The target is UPF0122 protein GXY21_00840, from Bacillota.

Target sequence: MDNYSRAGILADIYGSLLTKKQFDTLCLYLYEDCSLYEISEKMGITRQAAHDIIKRSLNLLEDYEEKLAIYSKLLINRENENRIKSMILEDRIDEALTVLHEIVEN

Starting nanobody, numbered sequentially along the chain: QVQLQESGGGLVQAGGSLRLSCTTSGFTSSISGMSWFRQAPGEEREFVGRIGLYGGLTRYADSVKGRFTISRDNAKNTFYLQMNSLKTEDTAVYYCAASDFSEEKRYWGQGTQVTVSS

In silico complex, binder last:
């Protein structure tokens, strides 16, 4: 069971904004691939409590991304890097410089 | 797309130290986190530790906390697992895994054997 996804990315970025209990519970779920049963055993809570903590934590991560957009900006930077590399490999240096200048002005 | 190569495994006496390396290559700019896992013969793969590259949080399994440390050398595209005070129970194949934010999945290395003798 591999639960890594967008949620795992957001936890990598915003995890320090969660409480210790939220982050620990979410890490078991997203990074350690634990089932709700395994999480309940490790944390000493009910399965329903584990589910509720995960759901609330995931909602908080999405809320942080909505407000801060750090993941969205990482994706844009990745795309611009690929465009610049492609242009350089094709000897299109003037076009690569144009894209670089756009990145700096944003 | 991301390619991972572990190294640094070997035979060590209990109480000793080893440093494992995980060198990343390919399109590494989209890595959001790096993890170490291990697997002993006949057992399921076990989480060892993780470093988040944009949030800075590091997490370790209870069984290794205080003895193992994850670090990064950005100039070399290399992540390390420093293993101190090794125990025979630490004997396993160690895997690194890269969390790729553009693909929303993990890529795995081939593993490196660590054997701790009493």
């Amino acid at each position: 069971m591999d639960n890594y996804s967008r949620a795992g990315i957001l936890a990598d970025i915003y995890g320090s904004l969660l409480t210790k209990k939220q982050f620990d519970t979410l890490c078991l779920y997203l990074y350690e691939d634990c089932s709700l049963y395994e999480i309940s055993e490790k944390m000493g809570i009910t399965r329903q409590a584990a589910h509720d903590i995960i759901k609330r934590s995931l909602n908080l991560l999405e809320d942080y991304e909505e407000k801060l957009a750090i993941y969205s900006k990482l994706l844009i930077n990745r795309e611009n890097e690929n465009r610049i590399k492609s242009m350089i490999l094709e000897d299109r240096i003037d076009e690569a410089l144009t894209v670089l200048h756009e990145i700096v002005e944003n | 797309q991301v390619q991972l190569q572990e190294s640094g495994g070997g035979l060590v006496q209990a109480g000793g130290s080893l440093r494992l390396s995980c060198t990343t290559s390919g399109f590494t700019s989209s890595i959001s986190g790096m993890s170490w896992f291990r697997q002993a013969p006949g057992e399921e793969r076990e989480f060892v530790g993780r470093i988040g590259l944009y949030g800075g949080l590091t997490r370790y399994a209870d069984s290794v906390k205080g003895r193992f440390t994850i670090s990064r050398d950005n100039a070399k595209n290399t992540f390390y697992l420093q293993m101190n005070s090794l125990k025979t129970e630490d004997t396993a194949v160690y895997y690194c895994a890269a969390s790729d934010f553009s693909e929303e999945k993990r890529y795995w290395g081939q593993g490196t054997q660590v054997t701790v003798s009493s």

Nothing here has been assayed: all structures and effects on binding are computed predictions.

Problem: What does E104P do in the binder's CDR3?

Solution: Predicted binding is much stronger. Proline gives up glutamate's hydrogen bond to target Tyr71 but still rests against Arg6 and Ile9, and adds Ser5. Its rigid ring may steady the loop. This variant becomes the parent sequence.

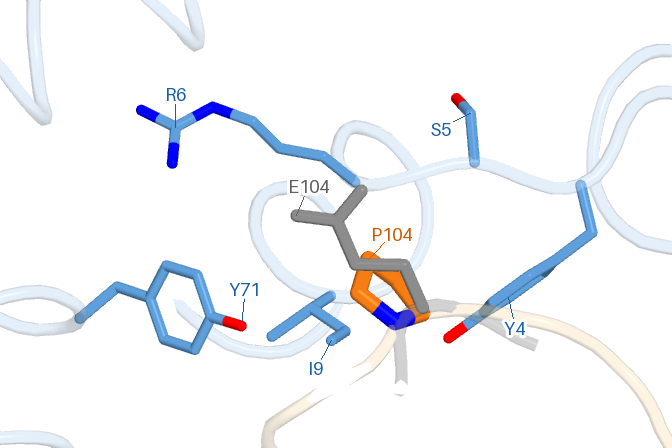
E104P near target Ser5, Arg6, Ile9 and Tyr71, with the old side chain gray, the new one orange and target residues blue. These views use one predicted model apiece and draw its polar contacts as dashes; some don't hold up in repeat predictions, and the text doesn't count them.

Problem: How does R106Y, also in CDR3, fare?

Solution: It is computed to be highly unfavorable. Arginine forms salt bridges with target Asp2 and Asp33, whereas tyrosine only grazes Met1 and Tyr31. Losing the charge pairing probably explains the cost, and the parent sequence stands.

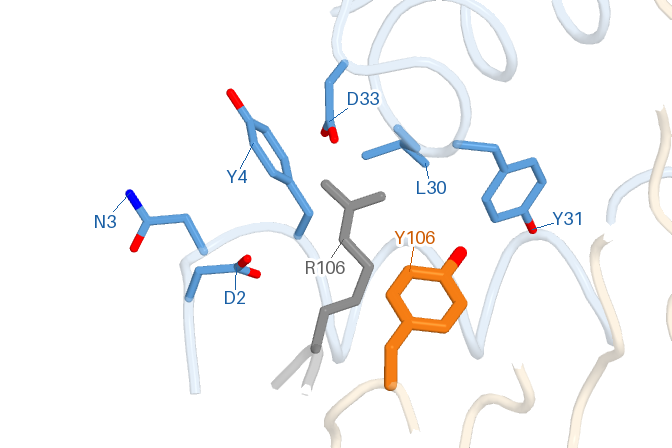
R106Y near target Asp2, Tyr4, Tyr31 and Asp33.

Problem: What if R106Y comes with F27H in CDR1 and G55N in CDR2?

Solution: The combination is expected to enhance affinity. Unlike their predecessors, His27 meets target Arg78 and hydrogen-bonds to Lys85, and Asn55 bonds to the target's Asp12 backbone. Tyr106 now lies along target Asp2, Asn3 and Tyr4. No substitution can be credited alone, and all three enter the parent sequence.

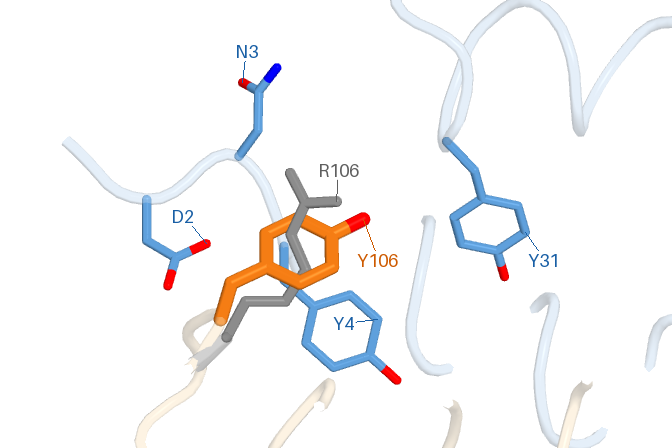
R106Y near target Asp2, Asn3 and Tyr4, with the old binder overlaid on the new pose.

Problem: Does R59K in CDR2 matter?

Solution: Predicted binding is about the same. Arginine pairs with target Asp24 and Glu32, while lysine keeps only the Glu32 salt bridge, suggesting that the other is dispensable. The parent sequence keeps arginine.

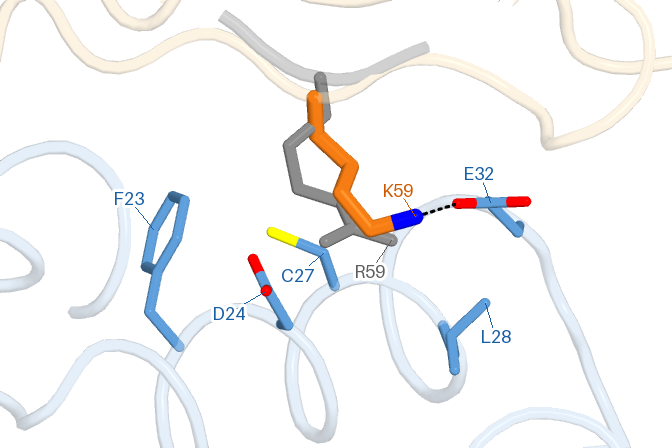
R59K near target Asp24, Cys27 and Glu32.

Problem: What follows from L57S in CDR2?

Solution: It is computed to be neutral and is not kept. The small, polar serine loses leucine's contacts with target Ser16 and Phe23, so these apparently contribute little.

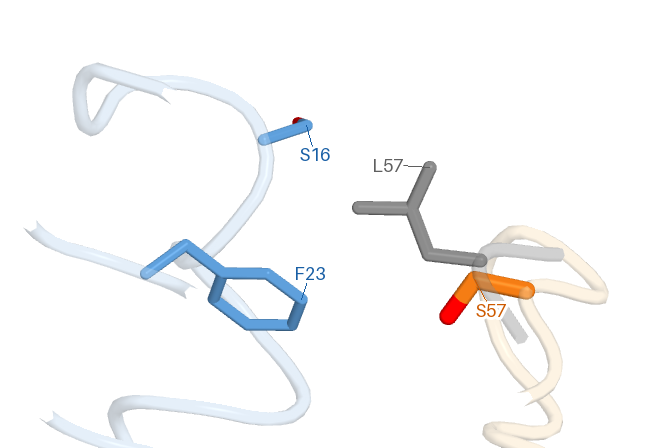
L57S near target Ser16 and Phe23.

Problem: What happens when R59Q removes a CDR2 charge?

Solution: Expected affinity hardly moves. Glutamine stays against target Phe23 and Cys27 without either salt bridge, perhaps because water competes for those charges and limits their worth. Arginine again stays.

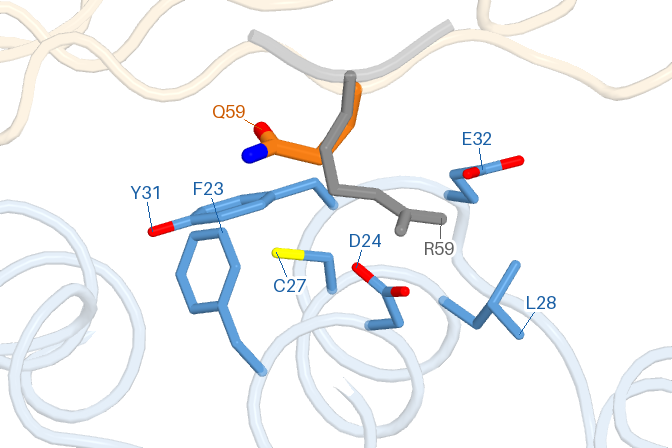
R59Q near target Phe23, Asp24, Cys27 and Glu32.

Problem: How do R50M, G52Y and N55D act together in CDR2?

Solution: They are predicted to weaken binding greatly. Methionine touches target Phe23 but cannot replace arginine's salt bridge to Asp12. Tyr52 adds bulk against target Asp12, Gly15 and Ser16, while Asp55 bonds to target Ser16 instead of the Asp12 backbone. The binder shifts, and the blame cannot be apportioned. The variant is dropped.

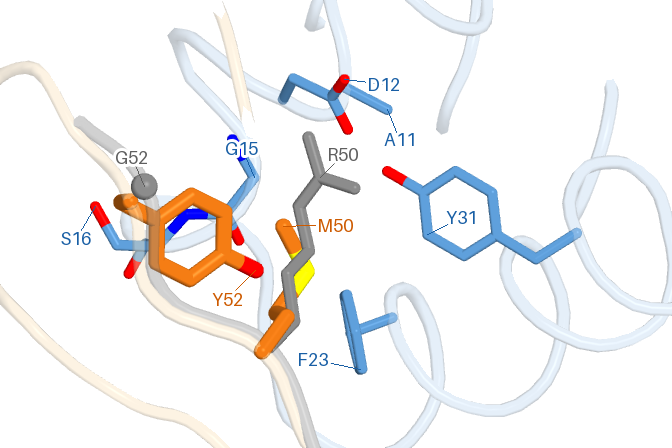
G52Y and R50M near target Asp12, Ser16 and Phe23, with the old binder overlaid on the new pose.

Problem: What is the effect of S32F in CDR1?

Solution: Predicted binding is weaker, so serine stays. Phenylalanine reaches target Ile9, Ile13 and Leu74 but forfeits the hydrogen bond to Tyr4. That loss, or covering the target's charged Asp12 with a nonpolar ring, may outweigh the added packing.

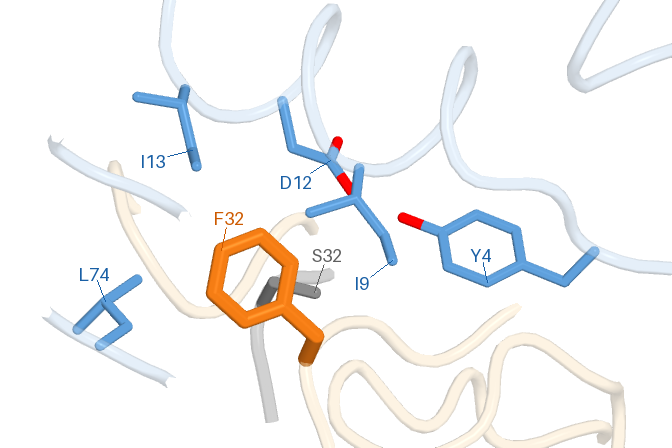
S32F near target Tyr4, Ile9, Asp12, Ile13 and Leu74.

Problem: What about S30Y, R50T and Y106F, one in each CDR?

Solution: This variant is expected to reduce affinity sharply and is set aside. Tyr30 hydrogen-bonds to target Asn82 instead of Arg78, Thr50 loses the salt bridge to target Asp12, and Phe106 leaves target Asp2, Asn3 and Tyr4 for Met1 and Tyr31. Any of these could contribute.

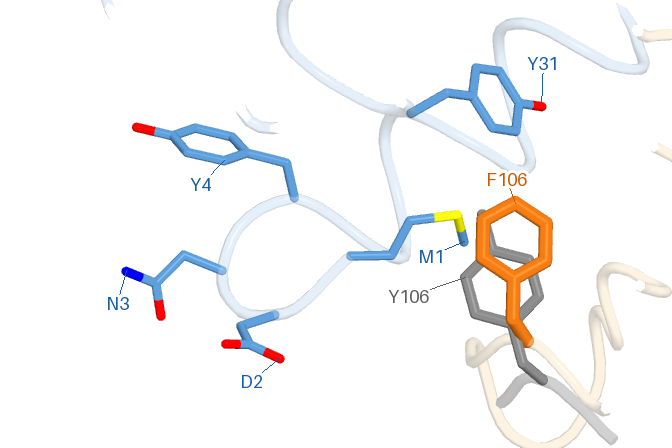
Y106F near target Met1, Asp2, Asn3, Tyr4 and Tyr31.

Problem: How does the binder respond to H27F and G33S in CDR1 with N55G in CDR2?

Solution: Predicted binding is far weaker. The hydrogen bonds to target Lys85 and the Asp12 backbone disappear, and the binder sits differently. Ser33, like glycine, merely brushes target Asp12. Apart from that serine, this is the earlier R106Y variant, which suggests that binder Tyr106 needs His27, Asn55 or both. None of these substitutions is kept.

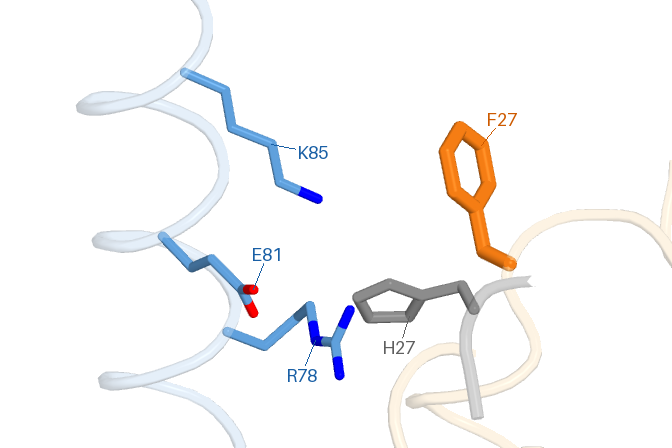
H27F near target Arg78, Glu81 and Lys85.

Problem: What does F101R do in CDR3?

Solution: It is computed to be very unfavorable. Phenylalanine nestles among target Ile9, Tyr71, Leu74 and Leu75, with its backbone hydrogen-bonded to Tyr71. Arginine retains only Ile9 and Leu74, and its charge probably suits this hydrophobic patch poorly. Phenylalanine remains.

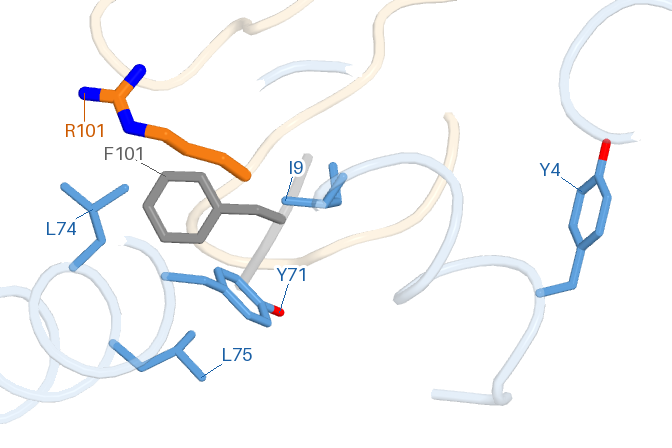
F101R near target Ile9, Tyr71, Leu74 and Leu75.

Problem: How does S30P in CDR1 compare with the parent sequence?

Solution: It is predicted to weaken binding substantially and is discarded. Serine hydrogen-bonds to target Arg78, whereas proline makes no lasting contact. The missing hydroxyl, proline's constraint on the backbone, or both may be responsible.

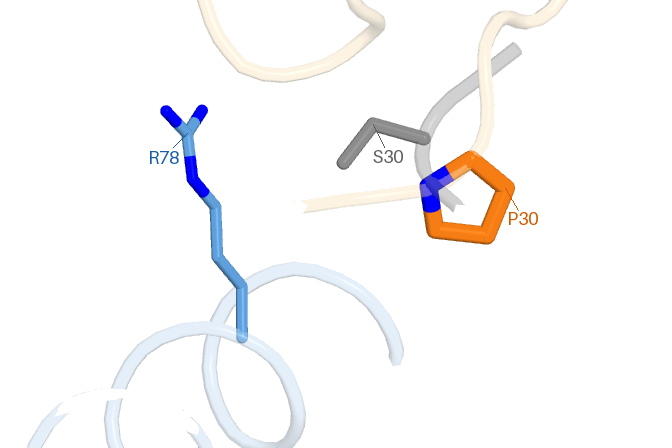
S30P near target Arg78.

Problem: Does Y54W in CDR2 make a difference?

Solution: Predicted binding is essentially unchanged. Both rings lie against target Ile13 and Leu74, and tryptophan also meets Asp12. Either aromatic seems adequate, and tyrosine is retained.

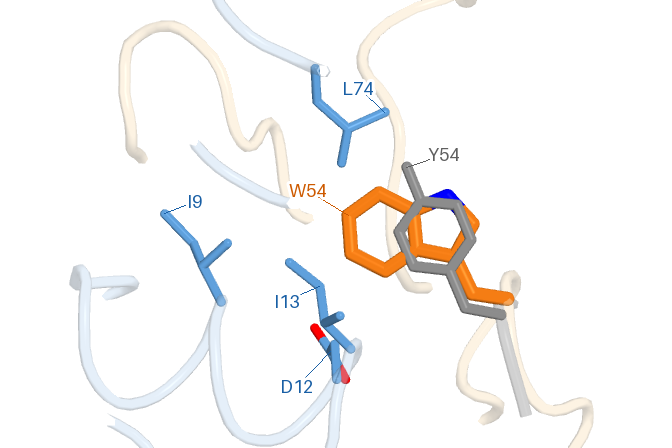
Y54W near target Asp12, Ile13 and Leu74.

Problem: What comes of H27Y in CDR1?

Solution: Affinity is expected to stay level. Tyrosine trades the hydrogen bond to target Lys85 for bonds to Arg78 and Glu81. A ring with a polar group appears to suit this charged stretch of helix either way. Histidine stays.

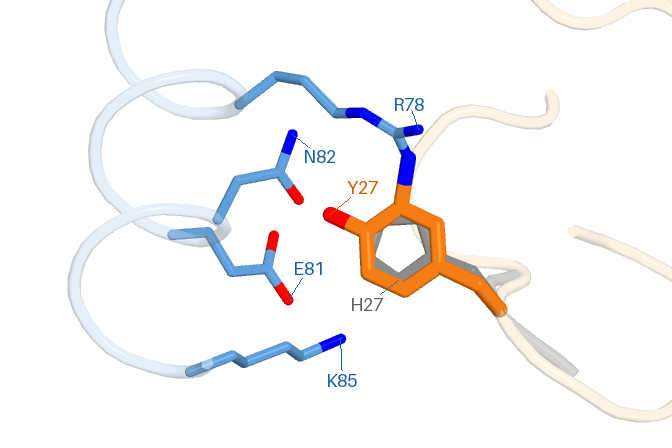
H27Y near target Arg78, Glu81 and Lys85.

Problem: What happens with Y106K in CDR3?

Solution: The substitution is expected to reduce affinity and is not adopted. Tyrosine's packing on target Asp2, Asn3 and Tyr4 gives way to a faint touch on Tyr31. Lysine does not recover the salt bridges arginine makes here, so positive charge alone seems insufficient.

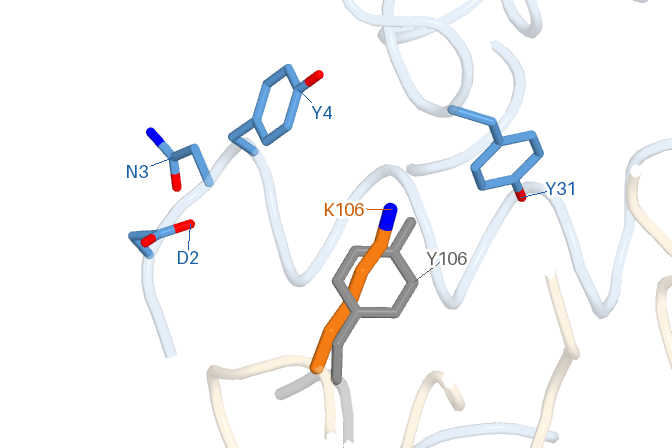
Y106K near target Asp2, Asn3, Tyr4 and Tyr31.

Problem: How does R59Y in CDR2 combine with F101I and P104H in CDR3?

Solution: Together they are computed to be about neutral. Tyr59 replaces the salt bridges with a hydrogen bond to target Glu32. Ile101 keeps target Leu74, Leu75 and the backbone bond to Tyr71, while His104 adds hydrogen bonds to target Tyr71 and the Tyr4 backbone. Gains may be masking losses, and the parent sequence is unchanged.

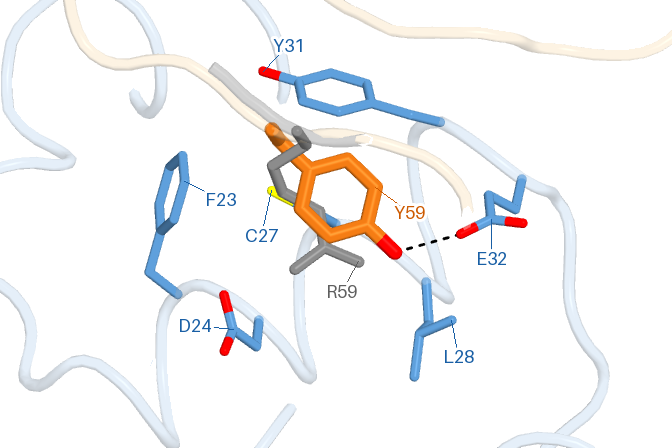
R59Y near target Phe23, Asp24, Cys27 and Glu32.

Problem: What does G33R do in CDR1?

Solution: Predicted binding is weaker. Glycine scarcely reaches target Asp12, while arginine forms a salt bridge with it and meets Tyr31. However, binder Ser32 loses its bond to target Tyr4, and binder Tyr54 leaves target Leu74, so the long side chain may disturb its neighbors. Glycine is kept.

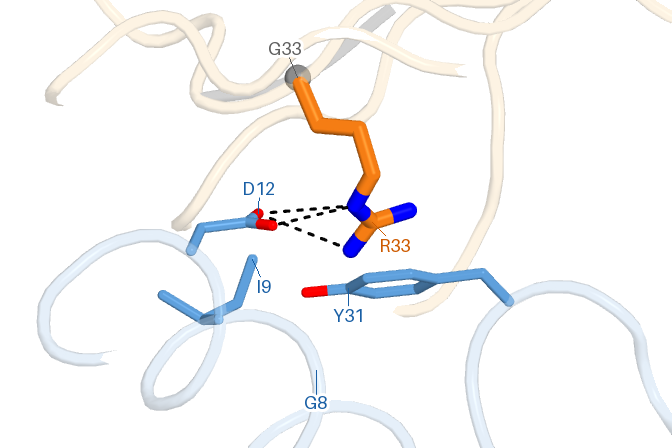
G33R near target Asp12 and Tyr31.

Problem: What is the effect of R50G in CDR2?

Solution: It is computed to be strongly unfavorable and is rejected. Glycine loses both the salt bridge to target Asp12 and the packing against Tyr31. Binder Arg59 turns to target Asp12, abandoning Asp24 and Glu32, but evidently cannot compensate. This isolates the importance of Arg50, which the earlier combinations only suggest.

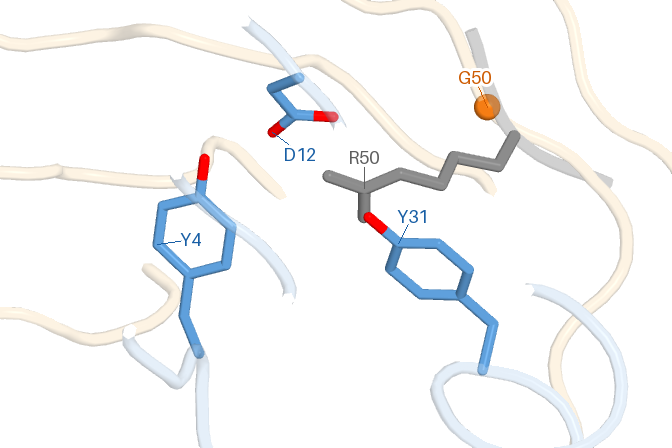
R50G near target Tyr4, Asp12 and Tyr31.

Problem: How does L57I in CDR2 fare?

Solution: It is predicted to strengthen binding. Isoleucine keeps target Phe23 but not Ser16. Binder Tyr54 gains contact with target Asp12, while binder Asn55 loses its bond to that residue's backbone. These contacts do not readily explain the gain. The substitution is carried forward.

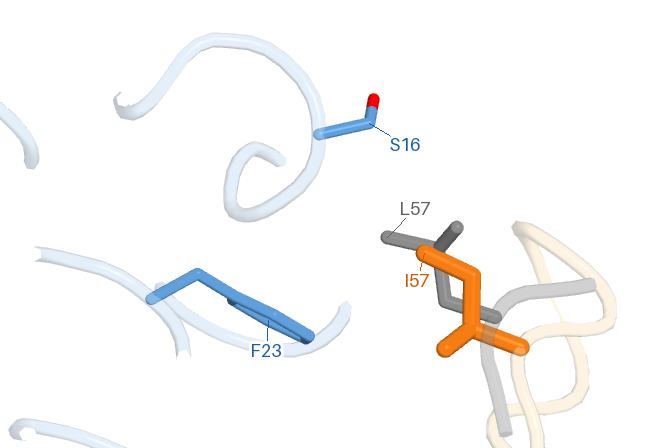
L57I near target Ser16 and Phe23.

The best variant overall carries F27H, G55N, L57I, E104P and R106Y, and its predicted binding is much stronger than that of the starting nanobody.

Final sequence: QVQLQESGGGLVQAGGSLRLSCTTSGHTSSISGMSWFRQAPGEEREFVGRIGLYNGITRYADSVKGRFTISRDNAKNTFYLQMNSLKTEDTAVYYCAASDFSEPKYYWGQGTQVTVSS

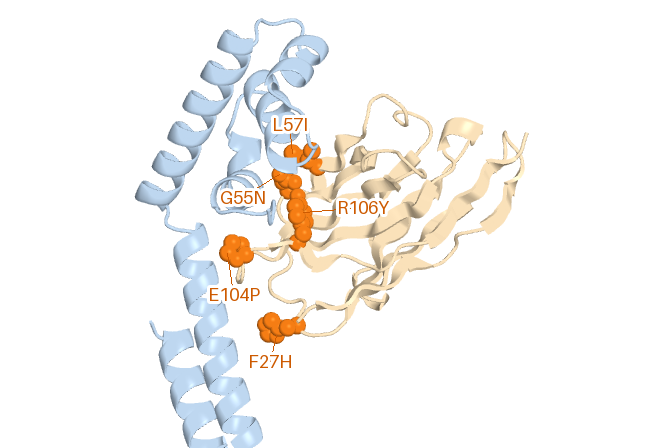
The final complex, with the target pale blue, the binder pale orange and side chains that differ from the start as orange spheres.

Against this target, the predictions favor a binder with arginine at position 50 to pair with target Asp12, and a hydrophobic side chain such as phenylalanine at 101 for the patch around target Leu74 and Leu75. In CDR1 they favor serines at 30 and 32, bonding to target Arg78 and Tyr4, with glycine at 33 and a polar ring at 27. Proline suits binder position 104, isoleucine 57 and an aromatic ring 54, while 59 tolerates lysine or glutamine. Tyrosine at 106 fares well only in variants that also have Asn55 and a polar ring at 27.

The predictions argue against removing binder Arg50, or placing arginine at 101, proline at 30, lysine at 106 or bulky side chains at 32 and 33, even where that bulk adds contacts.